An Antibody Fv Against a Bacterial Thioredoxin: Edits at the Interface

The target is a thioredoxin from the Bacteroidota/Chlorobiota group, and the binder is an antibody Fv with a heavy and a light chain, each numbered sequentially as shown.

Target sequence: MEEIKSIDKNGLTLGYFSTPDCNVCKTLKPKVKELLGTRYPEVKFLYVDVSNDRELAAQLNVFAVPTLILFADGKESFRMSRFVGLDELGDKIGRIYNLYF

Starting design, heavy and light chains: VH: EVQLQESGPSLVKPSQTLSLTCSVTGDSVTRRGWSWIRKFPGNKLEYMGYIIRSGSTIYHPSLKSRISITRDTSKNQHYLQLSSVTTEDTATYYCANLHRGYWGEGTLVTVSA VL: DIVLTQSPATLSVTPGDSVSLSCRASQSVSSYLHWYQQKSHESPRLLIKYASTLVSGIPSRFSGSGSGTDFTLSINSVETEDFGMYFCQQSFMIPYTFGGGTKLEIK

Computed backbone of the complex, before any changes:
């Protein structure tokens, strides 16, 4: 699983929107990375600290953390916010991943 | 049409490094991820590892200390290296893309003194 | 690792019979289960992807069903060209794994 610093216009990117003081985000992040590494290794991981990149968060209408957005070729495919279930996330990524690759 | 072709020595001595080449035609080696799979005597198939489109690798845990998968984008090839081989590594080796169902023809490698 | 168990190990049939091959996973693989045919001295040939999707160019007598842990490959009216080995393979999580195979042979 590749980690990147900006939304890639090619391929699949999972954007992880967080802040350093979000305890739920800190607990969820390693589980999301494990999900990608074991099931969806071609999906790129983008971590965004929204306190440091407020313009990007505003452009994407990210109003809560954690927020996870899957981008396909730079375009938003789906998002999940606040209460993110790993099984649901895996299913949603899988539907896009299986068609894309 | 995508085609995969394995090449390399058919006989390797114990303790040496097994080295195989997969030549890809009809697709770019960087456009997809590529896997190596081997079939042992007795028809057991083993997924050995995977090189993702960005070039990172994922290896089967049992092989992690001995395996290397690499690629050369200018030659449109990817490679398998397996070090410290024993007779237990005798198998038919395939390069593949499992998602698309692309398989090479396979190459038998015998490890024998 | 996710273990895939195929049964039966050998299936002896007469051309024209209809058969079902079983693959059971040690944990759920959702629909990430694929079926291959491999004849002697050939590479594996993908028949069914994602449990039930017939691959382009594969005869319609092949079909797949199941989800989770229990999967079936069906061949309606076996033809002589169908004899050989059949493997299931999961792509739910790395490392990907294969079943031990079912040998389909002439009775």
């Amino acid at each position: 699983m590749e980690e990147i610093k900006s939304i890639d216009k090619n391929g699949l990117t999972l954007g992880y929107f967080s802040t350093p003081d979000c305890n739920v985000c800190k607990t969820l992040k390693p589980k999301v990375k494990e999900l990608l590494g074991t099931r969806y290794p071609e999906v790129k991981f983008l971590y965004v600290d929204v306190s440091n990149d407020r313009e990007l968060a505003a452009q994407l209408n990210v109003f809560a953390v954690p927020t996870l957005i899957l981008f396909a070729d730079g375009k938003e495919s789906f998002r999940m916010s606040r209460f993110v279930g790993l099984d649901e996330l895996g299913d949603k990524i899988g539907r896009i991943y299986n068609l894309y690759f | 049409e995508v085609q995969l072709q394995e090449s390399g020595p058919s006989l390797v001595k114990p303790s040496q490094t097994l080295s195989l080449t997969c030549s890809v035609t009809g697709d770019s080696v960087t456009r997809r991820g590529w896997s190596w799979i081997r079939k042992f005597p007795g028809n057991k198939l083993e997924y050995m590892g995977y090189i993702i489109r960005s070039g990172s690798t994922i290896y089967h845990p049992s092989l992690k200390s001995r395996i290397s998968i690499t690629r050369d984008t200018s030659k449109n090839q990817h490679y398998l290296q397996l070090s410290s081989v024993t007779t237990e590594d005798t198998a038919t080796y395939y390069c593949a893309n499992l998602h698309r169902g692309y398989w090479g023809e396979g190459t038998l490698v015998t490890v024998s003194a | 690792d996710i273990v895939l168990t195929q049964s039966p190990a050998t299936l002896s049939v007469t051309p024209g019979d209809s058969v079902s091959l079983s693959c059971r996973a040690s944990q759920s693989v959702s629909s990430y289960l694929h079926w291959y045919q491999q004849k002697s001295h050939e590479s594996p040939r993908l028949l069914i992807k994602y449990a039930s999707t017939l691959v382009s160019g594969i005869p319609s007598r092949f079909s797949g069903s199941g989800s989770g842990t229990d999967f079936t490959l069906s061949i309606n009216s076996v033809e002589t060209e169908d004899f050989g080995m059949y493997f299931c393979q999961q792509s739910f999580m790395i490392p990907y794994t294969f079943g031990g195979g079912t040998k389909l042979e002439i009775k």

No binding was measured; every structure and every outcome described here is computed by a predictive model.

1. The starting design is the first template. The edit is lysine in place of heavy Ser54, in CDR-H2, where the short serine hydrogen-bonds to the target's Glu2. Predicted binding is far weaker, and the template stands. The model finds no reliable placement for the lysine, so no new contacts can be read. Its charge should suit Glu2, so the likelier problem is its length where a small side chain sat.

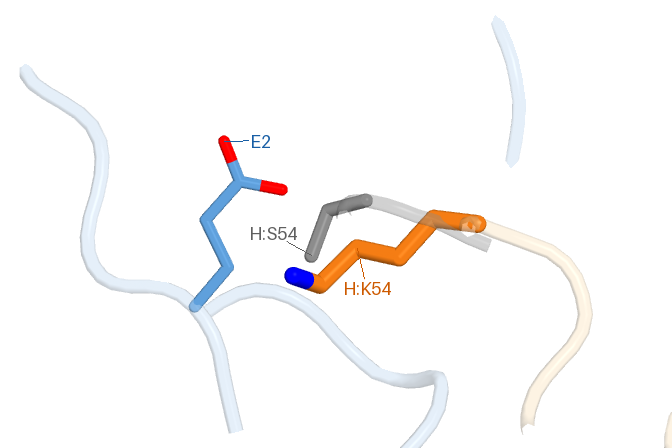
Lysine (orange) in place of heavy Ser54 (gray), with the target's Glu2 in blue. In every panel, a dashed line is a polar contact in that particular model; the discussion ignores those that don't recur across predictions.

2. This design puts arginine in place of heavy Ser54 and isoleucine in place of light Phe92. The serine bonds to target Glu2; the phenylalanine, in CDR-L3, packs against target Arg39. The design ranks far worse in the predictions and is not carried forward. Neither new residue is placed with confidence. Arginine, like lysine, is much bulkier than serine, which may matter, but the loss of the aromatic ring at 92 could contribute equally.

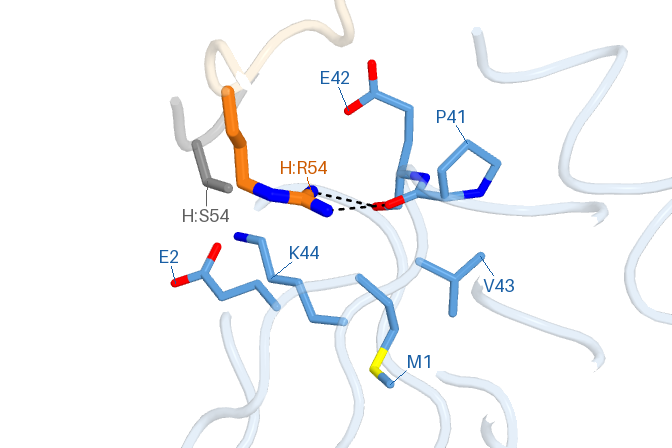
Arginine in place of heavy Ser54, near the target's Met1, Glu2, Pro41, Glu42, Val43 and Lys44.

3. Here serine replaces light Met93, a CDR-L3 residue packed against the target's Thr38. Predicted affinity falls, though less steeply than in the designs above, and the template is unchanged. The serine only grazes Thr38 and Arg39. A plausible reason is size: serine is too short to cover the surface that methionine covers.

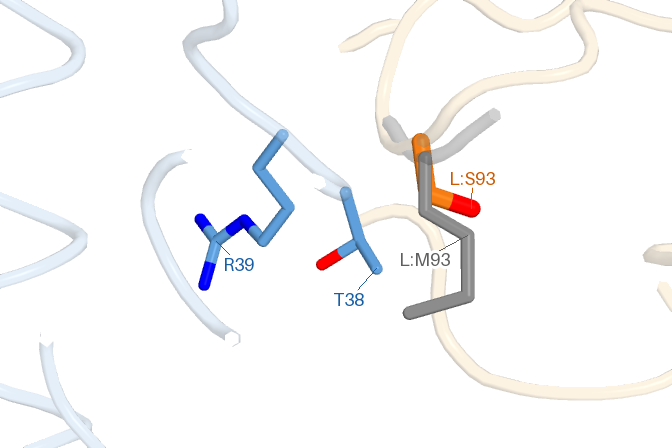
Serine in place of light Met93, beside the target's Thr38 and Arg39.

4. Tyrosine takes the place of heavy Arg53, and threonine that of light Phe92. Arg53 is heavily engaged: its side chain forms a salt bridge with target Glu42, its backbone hydrogen-bonds to the same residue, and it packs on Glu42 and Phe101, though target Lys44 lies close with a like charge. Phe92 packs on target Arg39. The pair is computed to be strongly unfavorable, so the template remains. No dependable pose emerges. Losing the positive charge opposite Glu42 probably hurts, but the edit at 92 is not separable from it.

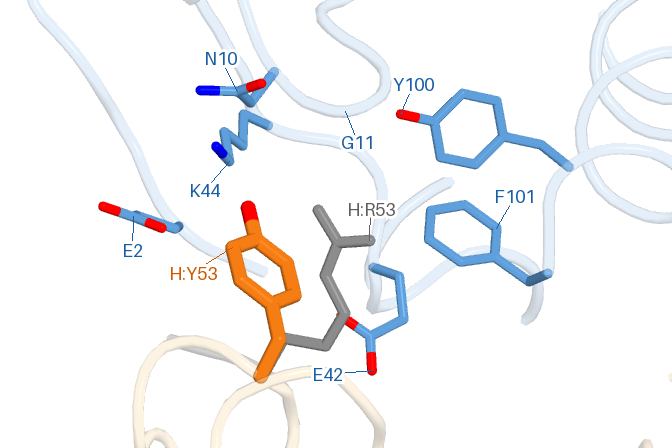
Tyrosine in place of heavy Arg53, laid onto the template's pose, with the target's Glu2, Asn10, Gly11, Glu42, Lys44, Tyr100 and Phe101.

5. Two heavy-chain edits come together: glycine in place of Tyr50 and glutamine in place of Arg100. Tyr50, in CDR-H2, packs on target Glu42 and hydrogen-bonds to it; Arg100, in CDR-H3, makes only slight contact with target Tyr100 and Phe101. Predicted binding is far weaker, and the edits are dropped. The modelled interface is no longer trustworthy. Glycine has no side chain with which to replace the tyrosine's contacts, a likely part of the loss.

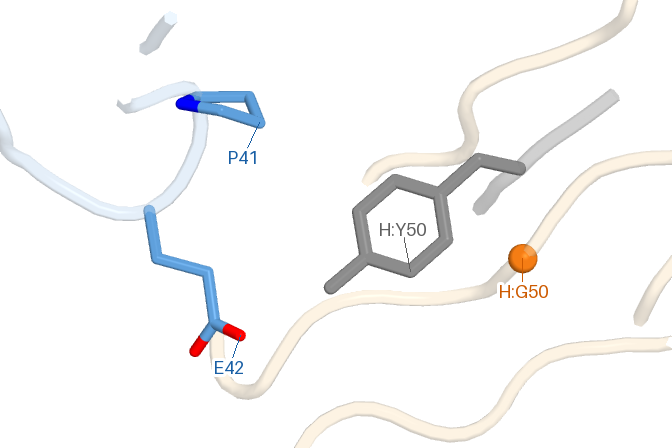
Glycine in place of heavy Tyr50, facing the target's Pro41 and Glu42.

6. Both edits fall in CDR-L3: glycine in place of light Ser91 and leucine in place of light Ile94. Ser91 has no steady contact with the target. Ile94 packs on target Pro41 and pairs backbone to backbone with Thr38. The design ranks better in the predictions and becomes the new template. Leu94 keeps both of the isoleucine's contacts, and Gly91 still touches nothing steadily. The contacts therefore do not explain the gain, nor show which edit brings it.

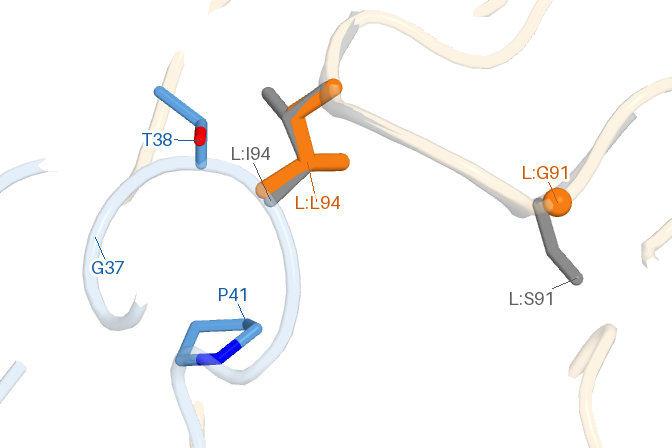
Leucine in place of light Ile94 and glycine in place of light Ser91, with the target's Gly37, Thr38 and Pro41.

7. Threonine replaces heavy Arg100, which lightly touches target Tyr100 and Phe101, and tyrosine replaces light Phe92, which packs on target Arg39. Predicted affinity is essentially level with the template's, so the template is kept. Tyr92 still packs on Arg39 and adds a hydrogen bond to it, as its hydroxyl allows. Thr100 has no steady contact; heavy His99 now packs on target Phe101, while heavy Tyr50 stops packing on Glu42. Gains and losses may simply offset.

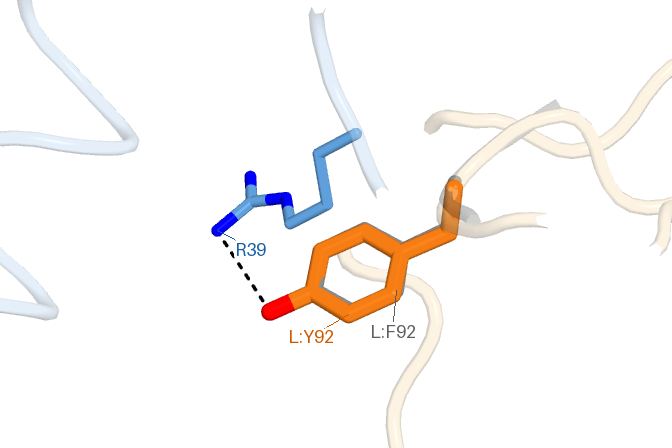
Tyrosine in place of light Phe92, next to the target's Arg39.

8. Methionine stands in place of light Tyr50, which packs on target Asn98 from CDR-L2, and proline in place of light Leu94, which packs on target Pro41 and shares a backbone hydrogen bond with Thr38. The design ranks far worse by prediction, and the template holds. Neither residue has a credible modelled position. Proline's rigid backbone, lacking an N–H, is a poor prospect where backbone pairing matters, though the methionine may also be at fault.

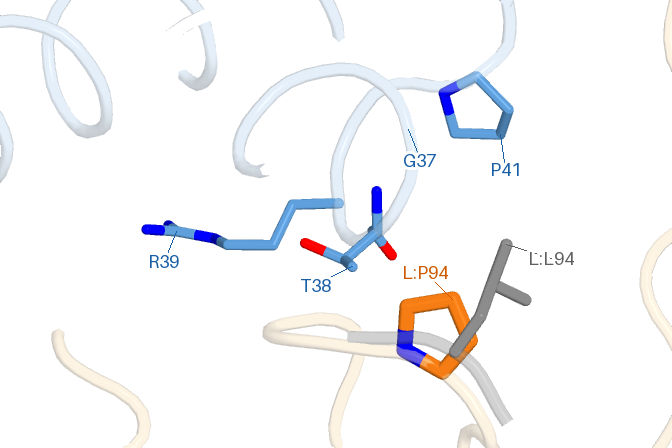
Proline in place of light Leu94, with the target's Gly37, Thr38, Arg39 and Pro41.

9. Phenylalanine replaces light Tyr32, and asparagine replaces light Leu94. Tyr32, in CDR-L1, hydrogen-bonds to target Tyr40 and Asn98 and packs on Asn98; Leu94 has the Thr38 and Pro41 contacts already described. This combination is computed to be highly unfavorable and goes no further. The prediction gives no firm pose. Phenylalanine keeps the ring but lacks the hydroxyl needed for those hydrogen bonds, while asparagine is more polar than leucine beside Pro41; either could be responsible.

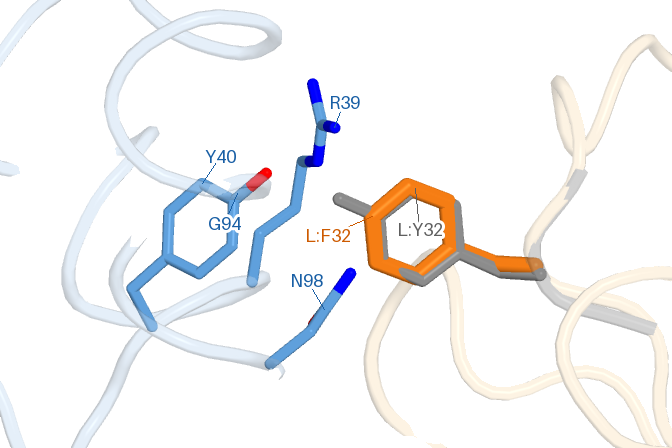
Phenylalanine in place of light Tyr32, laid onto the template's pose, with the target's Arg39, Tyr40, Gly94 and Asn98.

10. The single edit is arginine in place of light Met93, which in the current template makes only light contact with target Thr38 and Arg39. Predicted binding is stronger, and this design becomes the template. Arg93 packs on Thr38 and hydrogen-bonds to it. Arginine's length and polarity plausibly let it do more here than methionine, even with the like-charged Arg39 nearby.

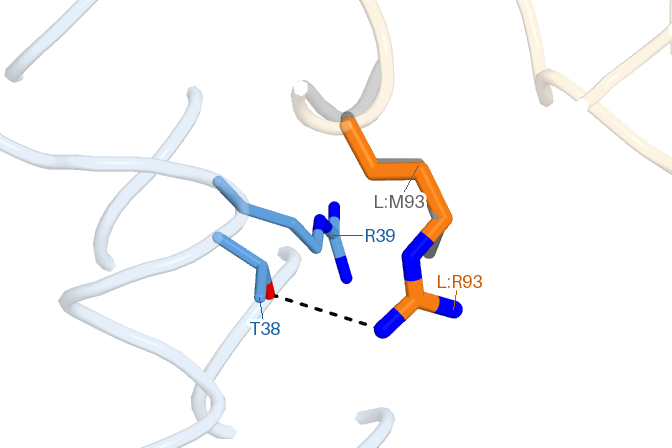
Arginine in place of light Met93, beside the target's Thr38 and Arg39.

11. Three edits are combined: lysine in place of heavy Gly33, phenylalanine in place of heavy Ile58, and lysine in place of light Arg93. Gly33, in CDR-H1, just reaches target Glu42; Ile58 packs on target Pro41; Arg93 packs on and bonds to Thr38. Predicted affinity falls sharply, and the template stays. None of the three is confidently placed. Added bulk at 33 is one possible cause, but the trial cannot single it out.

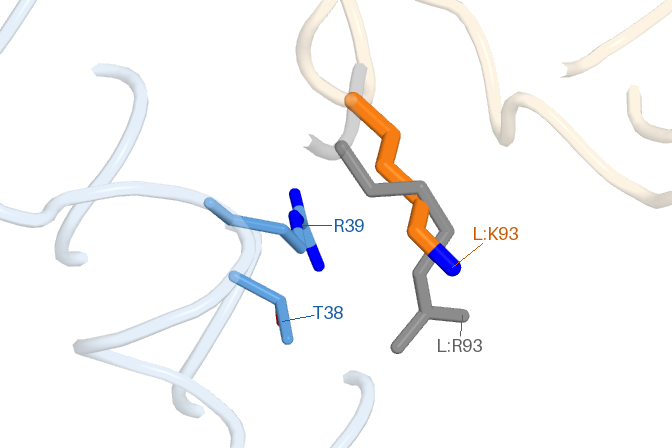
Lysine in place of light Arg93, near the target's Thr38 and Arg39.

12. Methionine alone replaces heavy Ile52, a CDR-H2 residue that packs on target Glu42. The design ranks far worse in the predictions, leaving the template in place. Met52 itself packs on both Pro41 and Glu42, and light Tyr50 gains a hydrogen bond to Asn98. Elsewhere, however, heavy Tyr50 stops packing on Pro41, and heavy Ser54 and light Tyr32 lose their hydrogen bonds to Glu2 and Asn98. The longer side chain may disturb its neighbors.

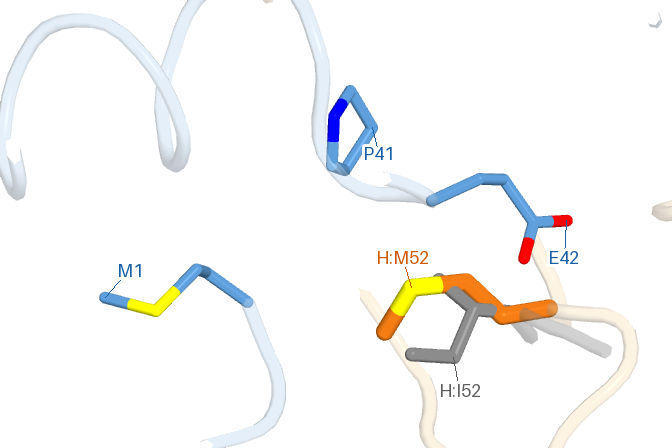
Methionine in place of heavy Ile52, with the target's Met1, Pro41 and Glu42.

13. Asparagine is placed at two positions, replacing heavy Tyr50 and light Arg93. The tyrosine packs on target Pro41 and Glu42 and hydrogen-bonds to Glu42; the arginine holds Thr38. The result is a much weaker predicted binder, which is set aside. No reliable contacts remain to be read. Asparagine is smaller than either residue and has no aromatic ring, so lost packing is a reasonable suspicion at both sites.

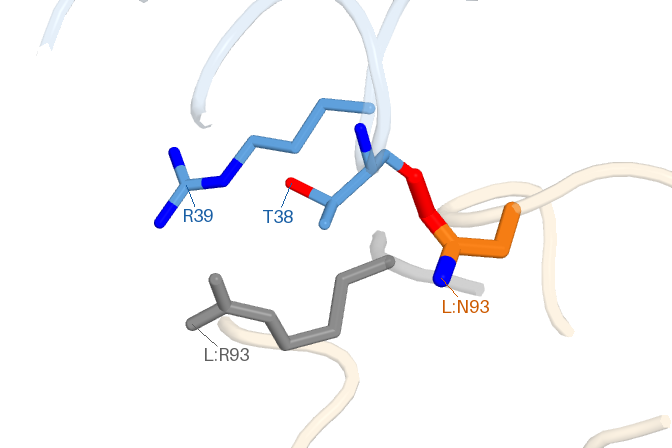
Asparagine in place of light Arg93, beside the target's Thr38 and Arg39.

14. Aspartate replaces heavy Gly33, tyrosine replaces light Arg93, and phenylalanine replaces light Leu94. The old residues respectively skim target Glu42, hold Thr38, and pack on Pro41 while pairing with Thr38's backbone. The trio is computed to be far less favorable than the template, which is retained. The pose is too uncertain to interpret. Aspartate would bring a second negative charge near Glu42, a likely handicap, though not one that can be isolated.

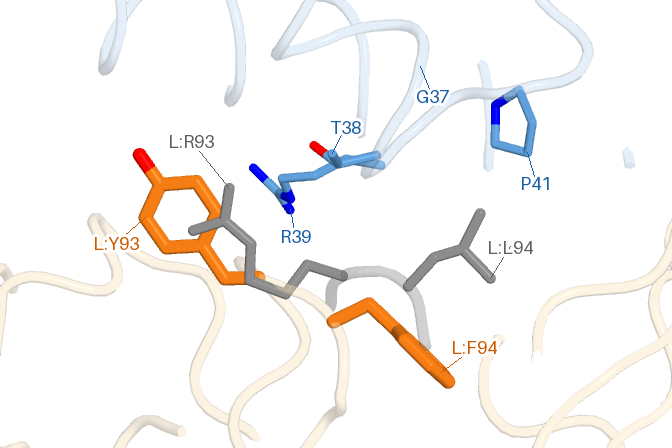
Phenylalanine in place of light Leu94 and tyrosine in place of light Arg93, with the target's Gly37, Thr38, Arg39 and Pro41.

15. Asparagine replaces heavy Gly33, and lysine replaces heavy Arg53. Gly33 scarcely meets target Glu42, whereas Arg53 packs on Glu42 and Phe101 and bonds to Glu42 through its backbone. Predicted binding drops a long way, and neither edit is kept. The model offers no secure placement. Lysine preserves the positive charge, so charge loss cannot be the reason; extra bulk at 33 is a candidate.

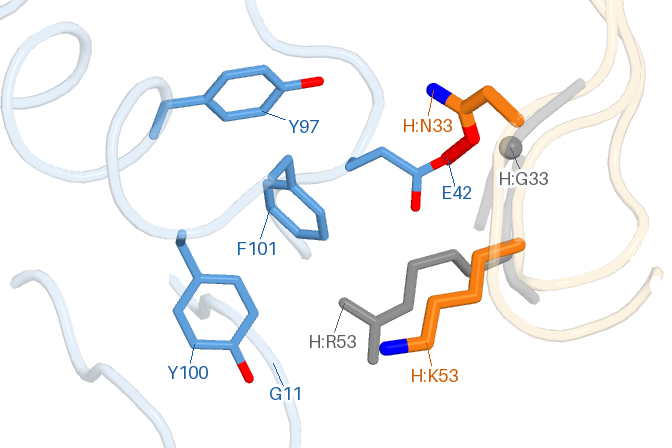
Lysine in place of heavy Arg53 and asparagine in place of heavy Gly33, with the target's Gly11, Glu42, Tyr97, Tyr100 and Phe101.

16. Threonine replaces heavy Ile52, arginine replaces heavy His99, and tyrosine replaces light Phe92. Ile52 packs on target Glu42; the side chain of His99 hydrogen-bonds to the backbone of Asn98 and Phe101 and packs on both; Phe92 packs on Arg39. The design ranks better by prediction and becomes the template. Thr52 packs on Pro41 and Glu42, Arg99 packs on Tyr97 and Phe101 and bonds to Asn98, and Tyr92 adds a hydrogen bond to Arg39. Heavy Ile58 loses its packing on Pro41. The added polar and aromatic contacts may outweigh that, but the gain belongs to the set.

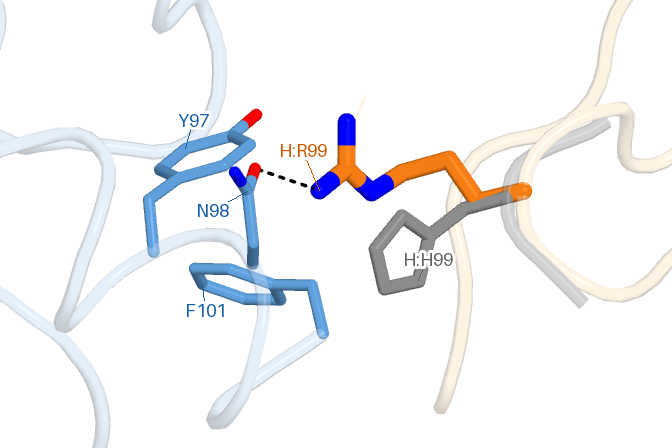
Arginine in place of heavy His99, with the target's Tyr97, Asn98 and Phe101.

The design of paragraph 16 is the best overall, with predicted binding far stronger than the starting design's. It carries heavy Thr52 and Arg99 and light Gly91, Tyr92, Arg93 and Leu94.

Final design, heavy and light chains: VH: EVQLQESGPSLVKPSQTLSLTCSVTGDSVTRRGWSWIRKFPGNKLEYMGYITRSGSTIYHPSLKSRISITRDTSKNQHYLQLSSVTTEDTATYYCANLRRGYWGEGTLVTVSA VL: DIVLTQSPATLSVTPGDSVSLSCRASQSVSSYLHWYQQKSHESPRLLIKYASTLVSGIPSRFSGSGSGTDFTLSINSVETEDFGMYFCQQGYRLPYTFGGGTKLEIK

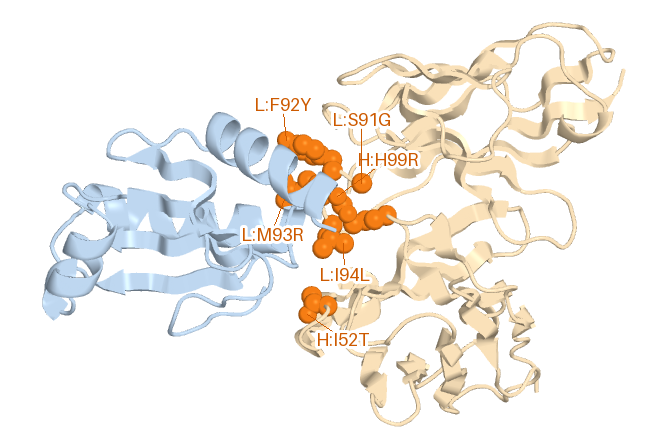
The whole final complex, target pale blue and binder pale orange, with the side chains that differ from the start as orange spheres.

Around the target's Glu42 and Pro41, the predictions favor a heavy chain with tyrosine at 50, arginine at 53 and a small serine at 54, which reaches Glu2. Lysine at 54 fails on its own; the losses at 50 and 53 come only in combinations. Position 52 disfavors methionine, tested alone, and accepts threonine within the best set. Glycine at 33 looks worth keeping, since every design that replaces it does far worse, always alongside other edits.

At the target's Tyr97, Asn98 and Phe101, heavy Arg99 is favored, though only as part of a set. Light Tyr32 and Tyr50 also meet Asn98, and the designs that alter them fare badly in company.

Along Glu34, Thr38 and Arg39, the clearest lesson is light 93: arginine beats methionine and serine falls short of it, each tested singly. In the final model Arg93 also forms a salt bridge with Glu34. An aromatic residue suits light 92, facing Arg39, and leucine suits light 94, where proline, asparagine and phenylalanine all appear in failed combinations. What the predictions advise against, then, is bulk at heavy 54, probably bulk at heavy 33, and small side chains where tyrosine or arginine covers the target.